# Substitutions in a minibinder against a Bacillaceae DUF4183 protein

The surface covered by this 92-residue minibinder consisted mostly of β-strands, with exposed aromatic and aliphatic side chains bordered by loops and accessible backbone groups. It belonged to the target, a DUF4183 domain-containing protein from Bacillaceae. All structures and binding effects here were computed, and none was measured.

Target sequence: MERKKHDITKESRPRLMLPEIGRVEKWFKLSQKVNVTQFCTQSDGKKRVYNNKDAVIDHSTSMILDPCYVSYINLFVNGVLQPATLYEVKRGVLILKSADVPAKHVPLILQFIKIEP

Starting binder: GRPVRYRLRVEAEIERVEKGGLPYLRISGTYEGVRVEVVVPAPVRPLTEAQLKRFARVMVEALMLQKLQENPELYARYKDSLLQFDVRVRVN

Predicted starting complex, target first:
Amino acid sequence: MERKKHDITKESRPRLMLPEIGRVEKWFKLSQKVNVTQFCTQSDGKKRVYNNKDAVIDHSTSMILDPCYVSYINLFVNGVLQPATLYEVKRGVLILKSADVPAKHVPLILQFIKIEP
Amino acid sequence: GRPVRYRLRVEAEIERVEKGGLPYLRISGTYEGVRVEVVVPAPVRPLTEAQLKRFARVMVEALMLQKLQENPELYARYKDSLLQFDVRVRVN
């Protein structure tokens, strides 16, 4: 599963992706082992940098994984899938790169998909 | 030869639930008796039905792919094929 798209404004960074109509089309091979986990957190209305301590434990099945060891990453902000250009993931860290930040209490969900050869 | 391509119809549902007074979404999907489910904190800003369905589709696709590998009959049936999911979402 892959994600794309971005938007640019006169503020030095693109804004958070608004909902869009469209499909991400991927074909999957079931013979490749697939593992899916998620990391859930909530915005405080201010911060852009999230770490493992920010987890909503009851609804997170993993910490923030190192992107070098996963195949795809999806970020949902308030249930809306974000293009990869609006965030960065490192082991244990999520960084929002959009011009705005999510409103207080808005859920952020990172989905990690590992597909092995 | 090119591998056979299948579009698998997955029936999915979104249900708003409360846990300890806080709102969550339960998202589930079923394909030929294989069921997946995830519970996530509910969106704070209202989403249209189309937005909710898109969110559910992405969540269910990933989970169903993982779960189908755990079903020996379905794995054997599809292991040499390319799969795509046609997720039909009902909002309850």

At the start, the binder's first helix lay across target Phe28, Val34, Val36 and Phe76. Its fourth strand paired with the target backbone at Phe28, while its third strand and the following loop reached target His59 and Asn78. Below, target residues are always identified as such, and all others are the binder's.

## Phe55Leu

The Phe55Leu variant was predicted to bind the target more strongly than the starting design. In the first helix, phenylalanine had touched target Phe76, Gly79 and Ile109, whereas leucine kept only the first of these. Leu47 now reached target Gly79, and Gln51 left target Pro19. The smaller hydrophobic side chain may have let the neighbouring loop settle closer. This variant became the current lead.

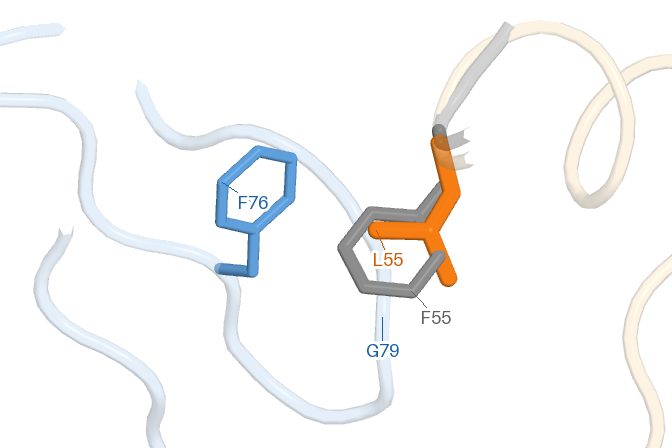
Phe55Leu beside target Phe76 and Gly79, with the old binder overlaid on the new pose, the old side chain gray, the new one orange and target residues blue. These views use one predicted model apiece and draw its polar contacts as dashes; a bond that most other predictions lack is treated as absent in the text.

## Leu55Asn

With Leu55Asn, predicted binding was severely compromised. Asparagine still met target Phe76 and added hydrogen bonds to the target backbone at Gly79 and Leu81, while Leu47 gained target Val80. Those additions probably could not repay the cost of stripping water from an amide in a hydrophobic site. Leu55 stayed.

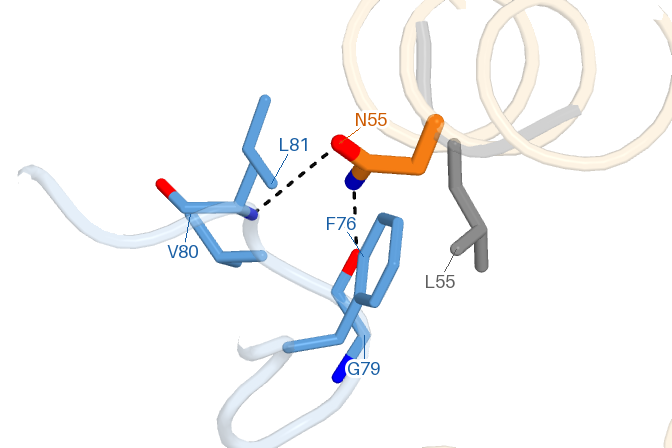
Leu55Asn with target Phe76, Gly79, Val80 and Leu81.

## Tyr24Ala

After Tyr24Ala, the modelled binder held the target more tightly than the current lead did. The tyrosine, on the second strand, had rested against target His59, which alanine only grazed. However, Lys19 now engaged that histidine and hydrogen-bonded to the backbone of target Asp58, so removing the ring plausibly made room for a neighbour. Ala24 was carried forward.

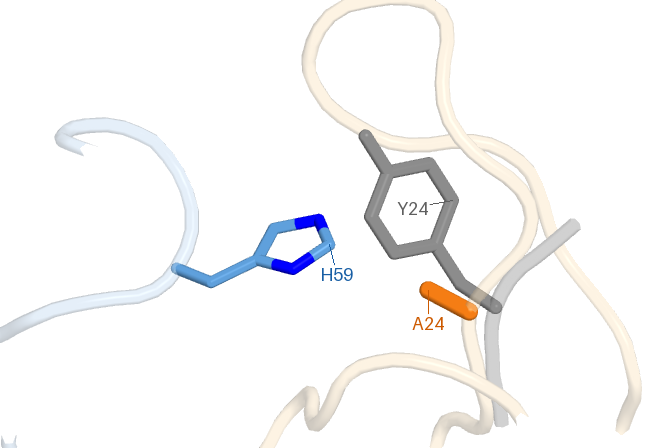
Tyr24Ala next to target His59.

## Leu68Asn

Following Leu68Asn, the binder was expected to bind about as strongly as before. Both side chains touched target Leu30 from late in the first helix, although Leu65 lost its contact with that residue. This position seemed much less dependent on hydrophobicity than position 55. The current lead kept Leu68.

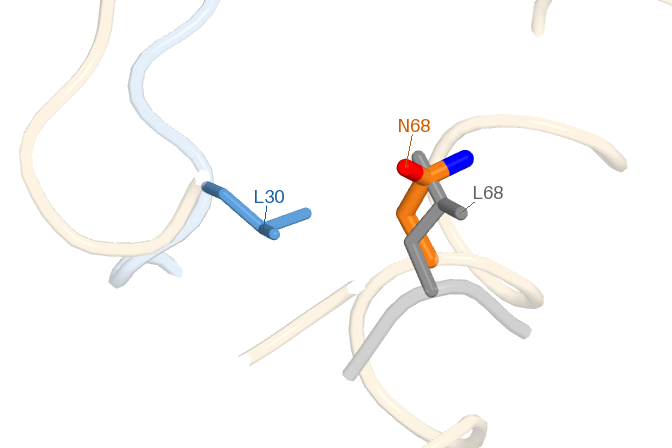
Leu68Asn beside target Leu30.

## Lys19Arg/Gln66Lys/Asn71His/Gln84Glu

Together, these substitutions left predicted binding about as tight as the current lead's. Arg19 stayed against target Asp58 and His59 but lost the hydrogen bond to the former's backbone. Lys66 retained target Val34 while giving up target Asn35 and the bond to target Val36. Position 71 had no stable contact either way, and Glu84 replaced a hydrogen bond to target Glu25 with a nearby like charge. These apparent losses did not explain the level result, and the set was not kept.

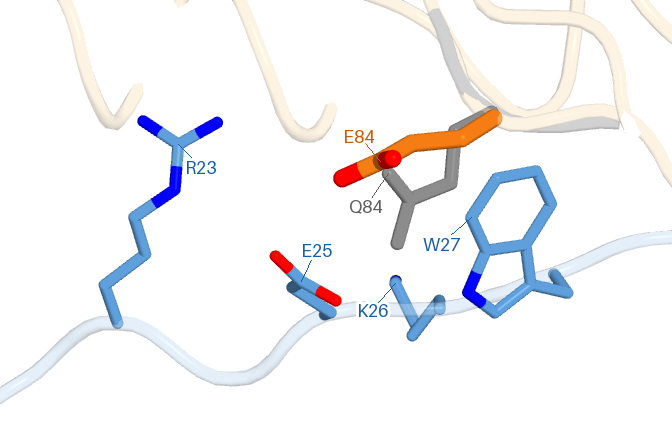
Gln84Glu with target Arg23, Glu25, Lys26 and Trp27.

## Leu47Phe

Assessed for binding, the Leu47Phe variant was predicted to roughly match the current lead. The loop leucine had touched target Gly79, but phenylalanine found no lasting partner. Among other shifts, Arg45 lost its backbone hydrogen bond to target Asn78 while Gln51 gained a bond to that residue's backbone. Gains and losses may have cancelled, and Leu47 remained.

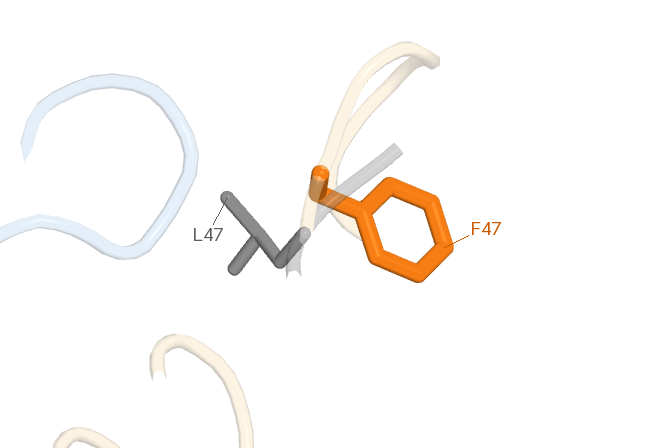
Leu47Phe with the old binder overlaid on the new pose and no target residue near enough to draw.

## Ala24Ser/Glu61Leu/Gln69Ser/Leu82Met

With these four substitutions made, computed binding improved over the current lead. Ser24 hydrogen-bonded to target His59, and Leu61 settled against target Phe28, which glutamate had only skimmed. Gln69 had bonded to the target backbone at Leu30, Gln32 and Val34, and serine kept only the last of those bonds. Met82 covered target Trp27 and Lys29 as leucine had.

Elsewhere, Tyr75 gained a bond to the backbone of target Ser31, Lys19 lost its bond to target His59, and Leu65 withdrew from target Leu30 and Val34. A small hydroxyl beside histidine and a hydrocarbon beside phenylalanine were both plausible contributors, but no substitution was isolated. All four entered the current lead.

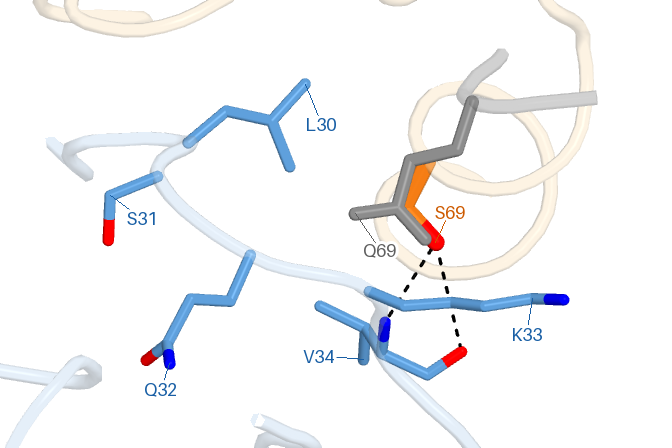
Gln69Ser alongside target Leu30 through Val34.

## Gln84Glu

After Gln84Glu alone, the binder's predicted hold was about as tight as the current lead's. This fourth-strand residue still lay against target Glu25 and Trp27, but lost its hydrogen bond to the former's backbone and brought two negative charges together. Surrounding water may have softened the repulsion. Gln84 was retained.

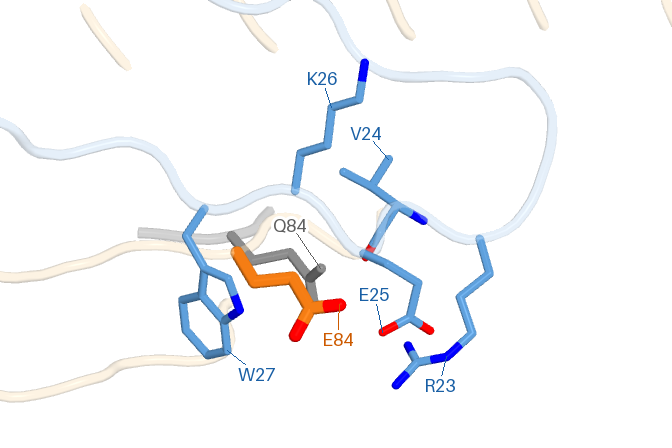
Gln84Glu alongside target Arg23 through Trp27.

## Met82Val

Following Met82Val, the modelled binder bound about as strongly as before. Methionine had spanned target Trp27 and Lys29, while the shorter valine reached only the tryptophan. The lysine contact therefore looked dispensable, or valine's preference for strands compensated. Met82 stayed.

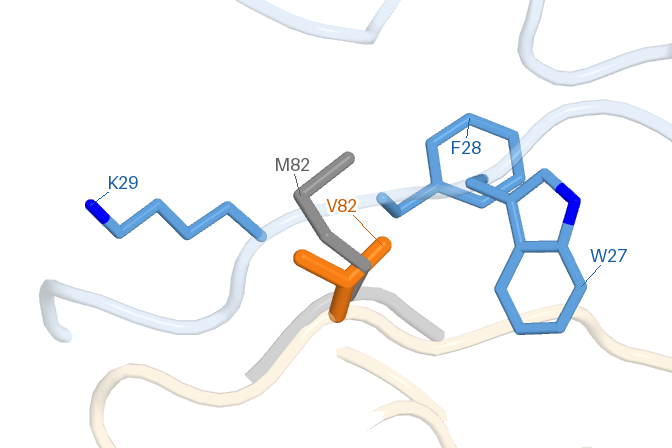
Met82Val with target Trp27, Phe28 and Lys29.

## Arg7Gly/Pro43Val/Val44Tyr/Ser69Phe

This combination was predicted to leave the binder holding the target less tightly. Gly7 lost a marginal contact with target Trp27. Val43 still touched target Asn78, and Tyr44 kept its backbone bond there but lost target Pro107. Phe69 lay against target Leu30, Gln32 and Lys33 without serine's bond to target Val34. Tyr75, Ser81 and Gln84 also lost hydrogen bonds to the target backbone.

The bulky ring might have disturbed that network, while adding glycine and removing proline might have loosened the binder. The effects could not be separated, and the set was dropped.

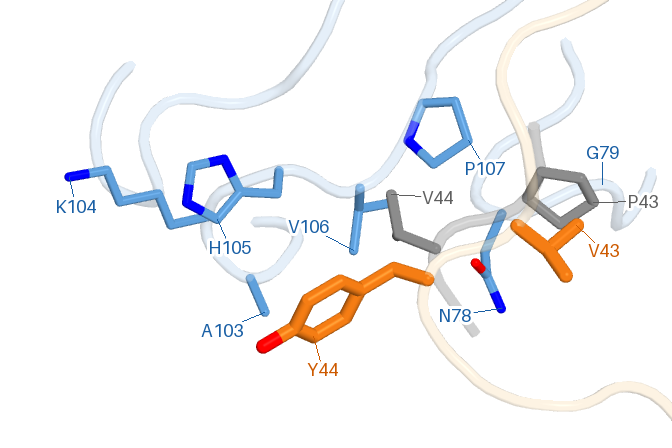
Val44Tyr and Pro43Val with target Asn78, Gly79 and Ala103 through Pro107.

## Arg5Leu/Tyr6Val/Arg45Thr/Leu83Val

This variant was computed to bind about as strongly as the current lead. Leu5 preserved the contact with target Trp27, and position 6 remained marginal. Thr45 kept its backbone bond to target Asn78 and added a side-chain bond, while Val83 maintained the pairing with target Phe28. Other contacts shifted both ways. Backbone bonds need no particular side chain, which may explain the tolerance. None of the four was kept.

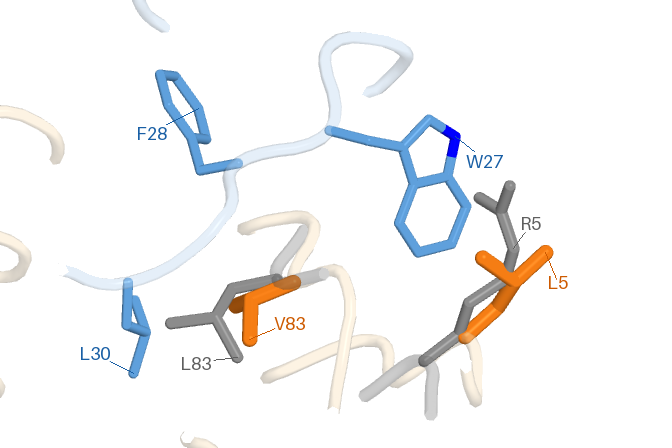
Leu83Val and Arg5Leu with target Trp27, Phe28 and Leu30.

## Arg7Met

With Arg7Met, predicted binding was essentially untouched. The first-strand arginine had only brushed target Trp27, and methionine made no persistent contact, so there was apparently little to lose. The current lead was unchanged.

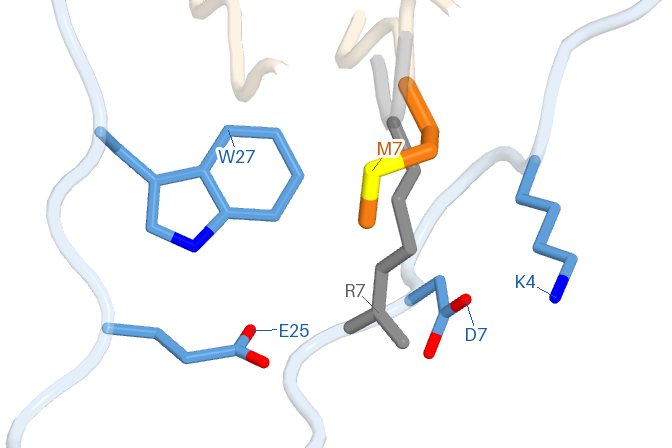
Arg7Met with target Lys4, Asp7, Glu25 and Trp27.

## Gln66Glu

After Gln66Glu, the binder was expected to hold on about as tightly as the current lead. Both side chains lay along target Val34, Asn35 and Val36 and hydrogen-bonded to the last residue's backbone. Their similar shapes and shared ability to accept a hydrogen bond probably made them interchangeable. Gln66 remained.

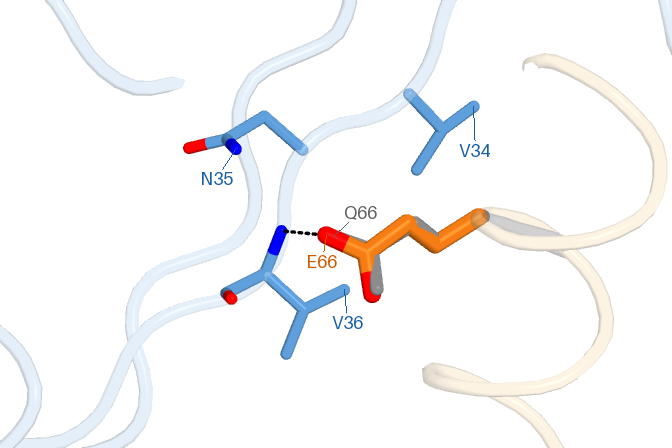
Gln66Glu beside target Val34, Asn35 and Val36.

## Leu68Phe

Following Leu68Phe, computed binding was about as strong as before. The ring made fuller contact with target Leu30, which leucine by now scarcely reached. Taken with the earlier asparagine, this suggested that position 68 contributed little. The substitution was not carried forward.

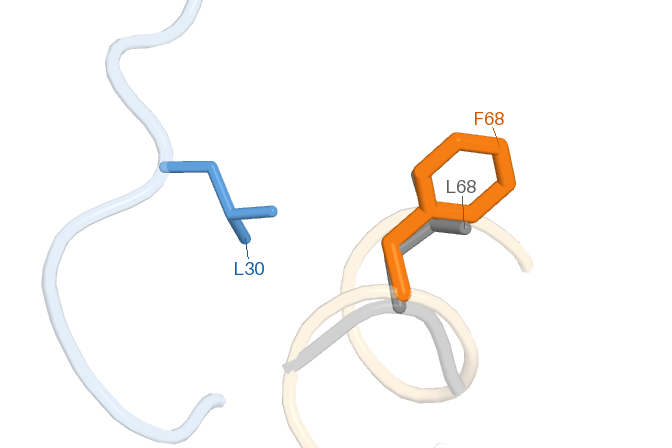
Leu68Phe next to target Leu30.

## Leu61Phe

Leu61Phe left the modelled binder bound about as tightly as the current lead. Phenylalanine kept target Phe28 and added target Met17. Nearby hydrophobic contacts grew, but Met59 lost target Ile109 and Tyr75 lost its bond to target Ser31, possibly offsetting them. Leu61 stayed.

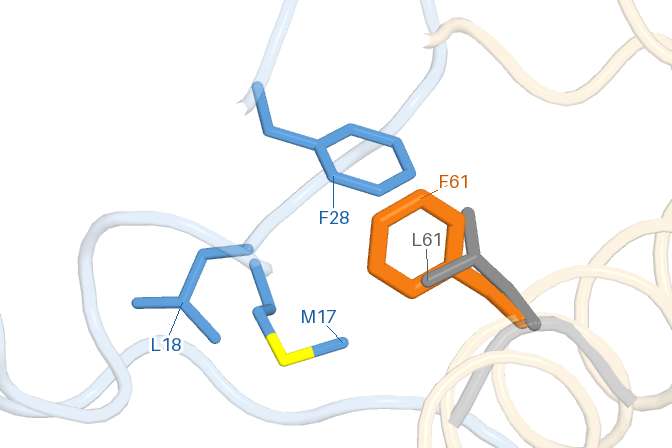
Leu61Phe with target Met17, Leu18 and Phe28.

## Leu65Phe

The Leu65Phe variant was predicted to bind about as strongly as the current lead. This first-helix position exchanged target Phe28 for target Lys29, Leu30, Val34 and Ile115, while Met59 lost target Ile109. The larger side chain seemed to redistribute the packing without improving it, and it was not kept.

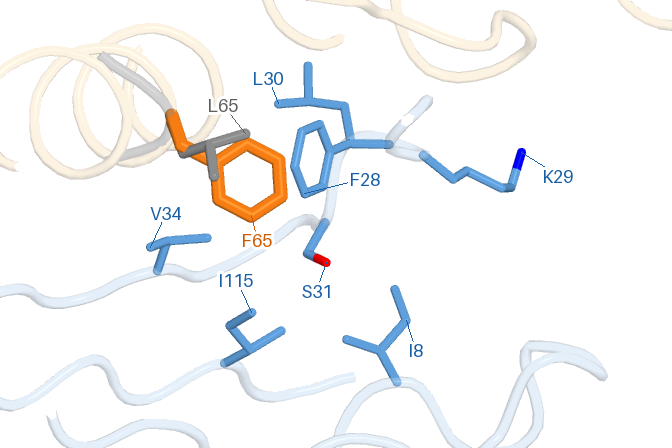
Leu65Phe among target Phe28, Lys29, Leu30, Val34 and Ile115.

## The resulting design and what the target favored

The best design overall carried Tyr24Ser/Phe55Leu/Glu61Leu/Gln69Ser/Leu82Met. It was predicted to bind far better than the start, with a confidently modelled interface.

Final binder: GRPVRYRLRVEAEIERVEKGGLPSLRISGTYEGVRVEVVVPAPVRPLTEAQLKRLARVMVLALMLQKLSENPELYARYKDSMLQFDVRVRVN

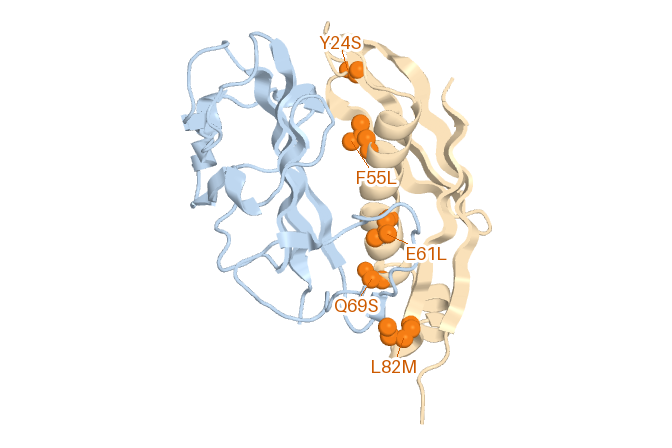
The whole final complex, with the target pale blue, the binder pale orange and side chains that differ from the start as orange spheres.

The predictions favored a hydrophobic helix face, with Leu55, Val58 and Met59 over target Phe76, Ala62 and Leu63 over target Val36, and Leu61 and Leu65 over target Phe28. Position 55 gave the clearest preference: leucine ranked above phenylalanine and far above asparagine. Beside target His59, a small residue suited position 24, with alanine helping alone and serine belonging to an improved combination.

Hydrogen bonds involving the backbone framed this face. The fourth strand paired with target Phe28 and Leu30, loop residues 44 and 45 held target Asn78, and the polar side chains of Gln66 and Ser69 reached the backbone of target Val36 and Val34, respectively. Positions 66, 68, 82 and 84 tolerated the single substitutions tried, and enlarging 61, 65 or 68 to phenylalanine brought no clear gain. The predictions argued against a polar amide at 55, a bulky ring at 24 and, less certainly, combinations that disturbed the hydrogen bonds along target residues 25 to 34.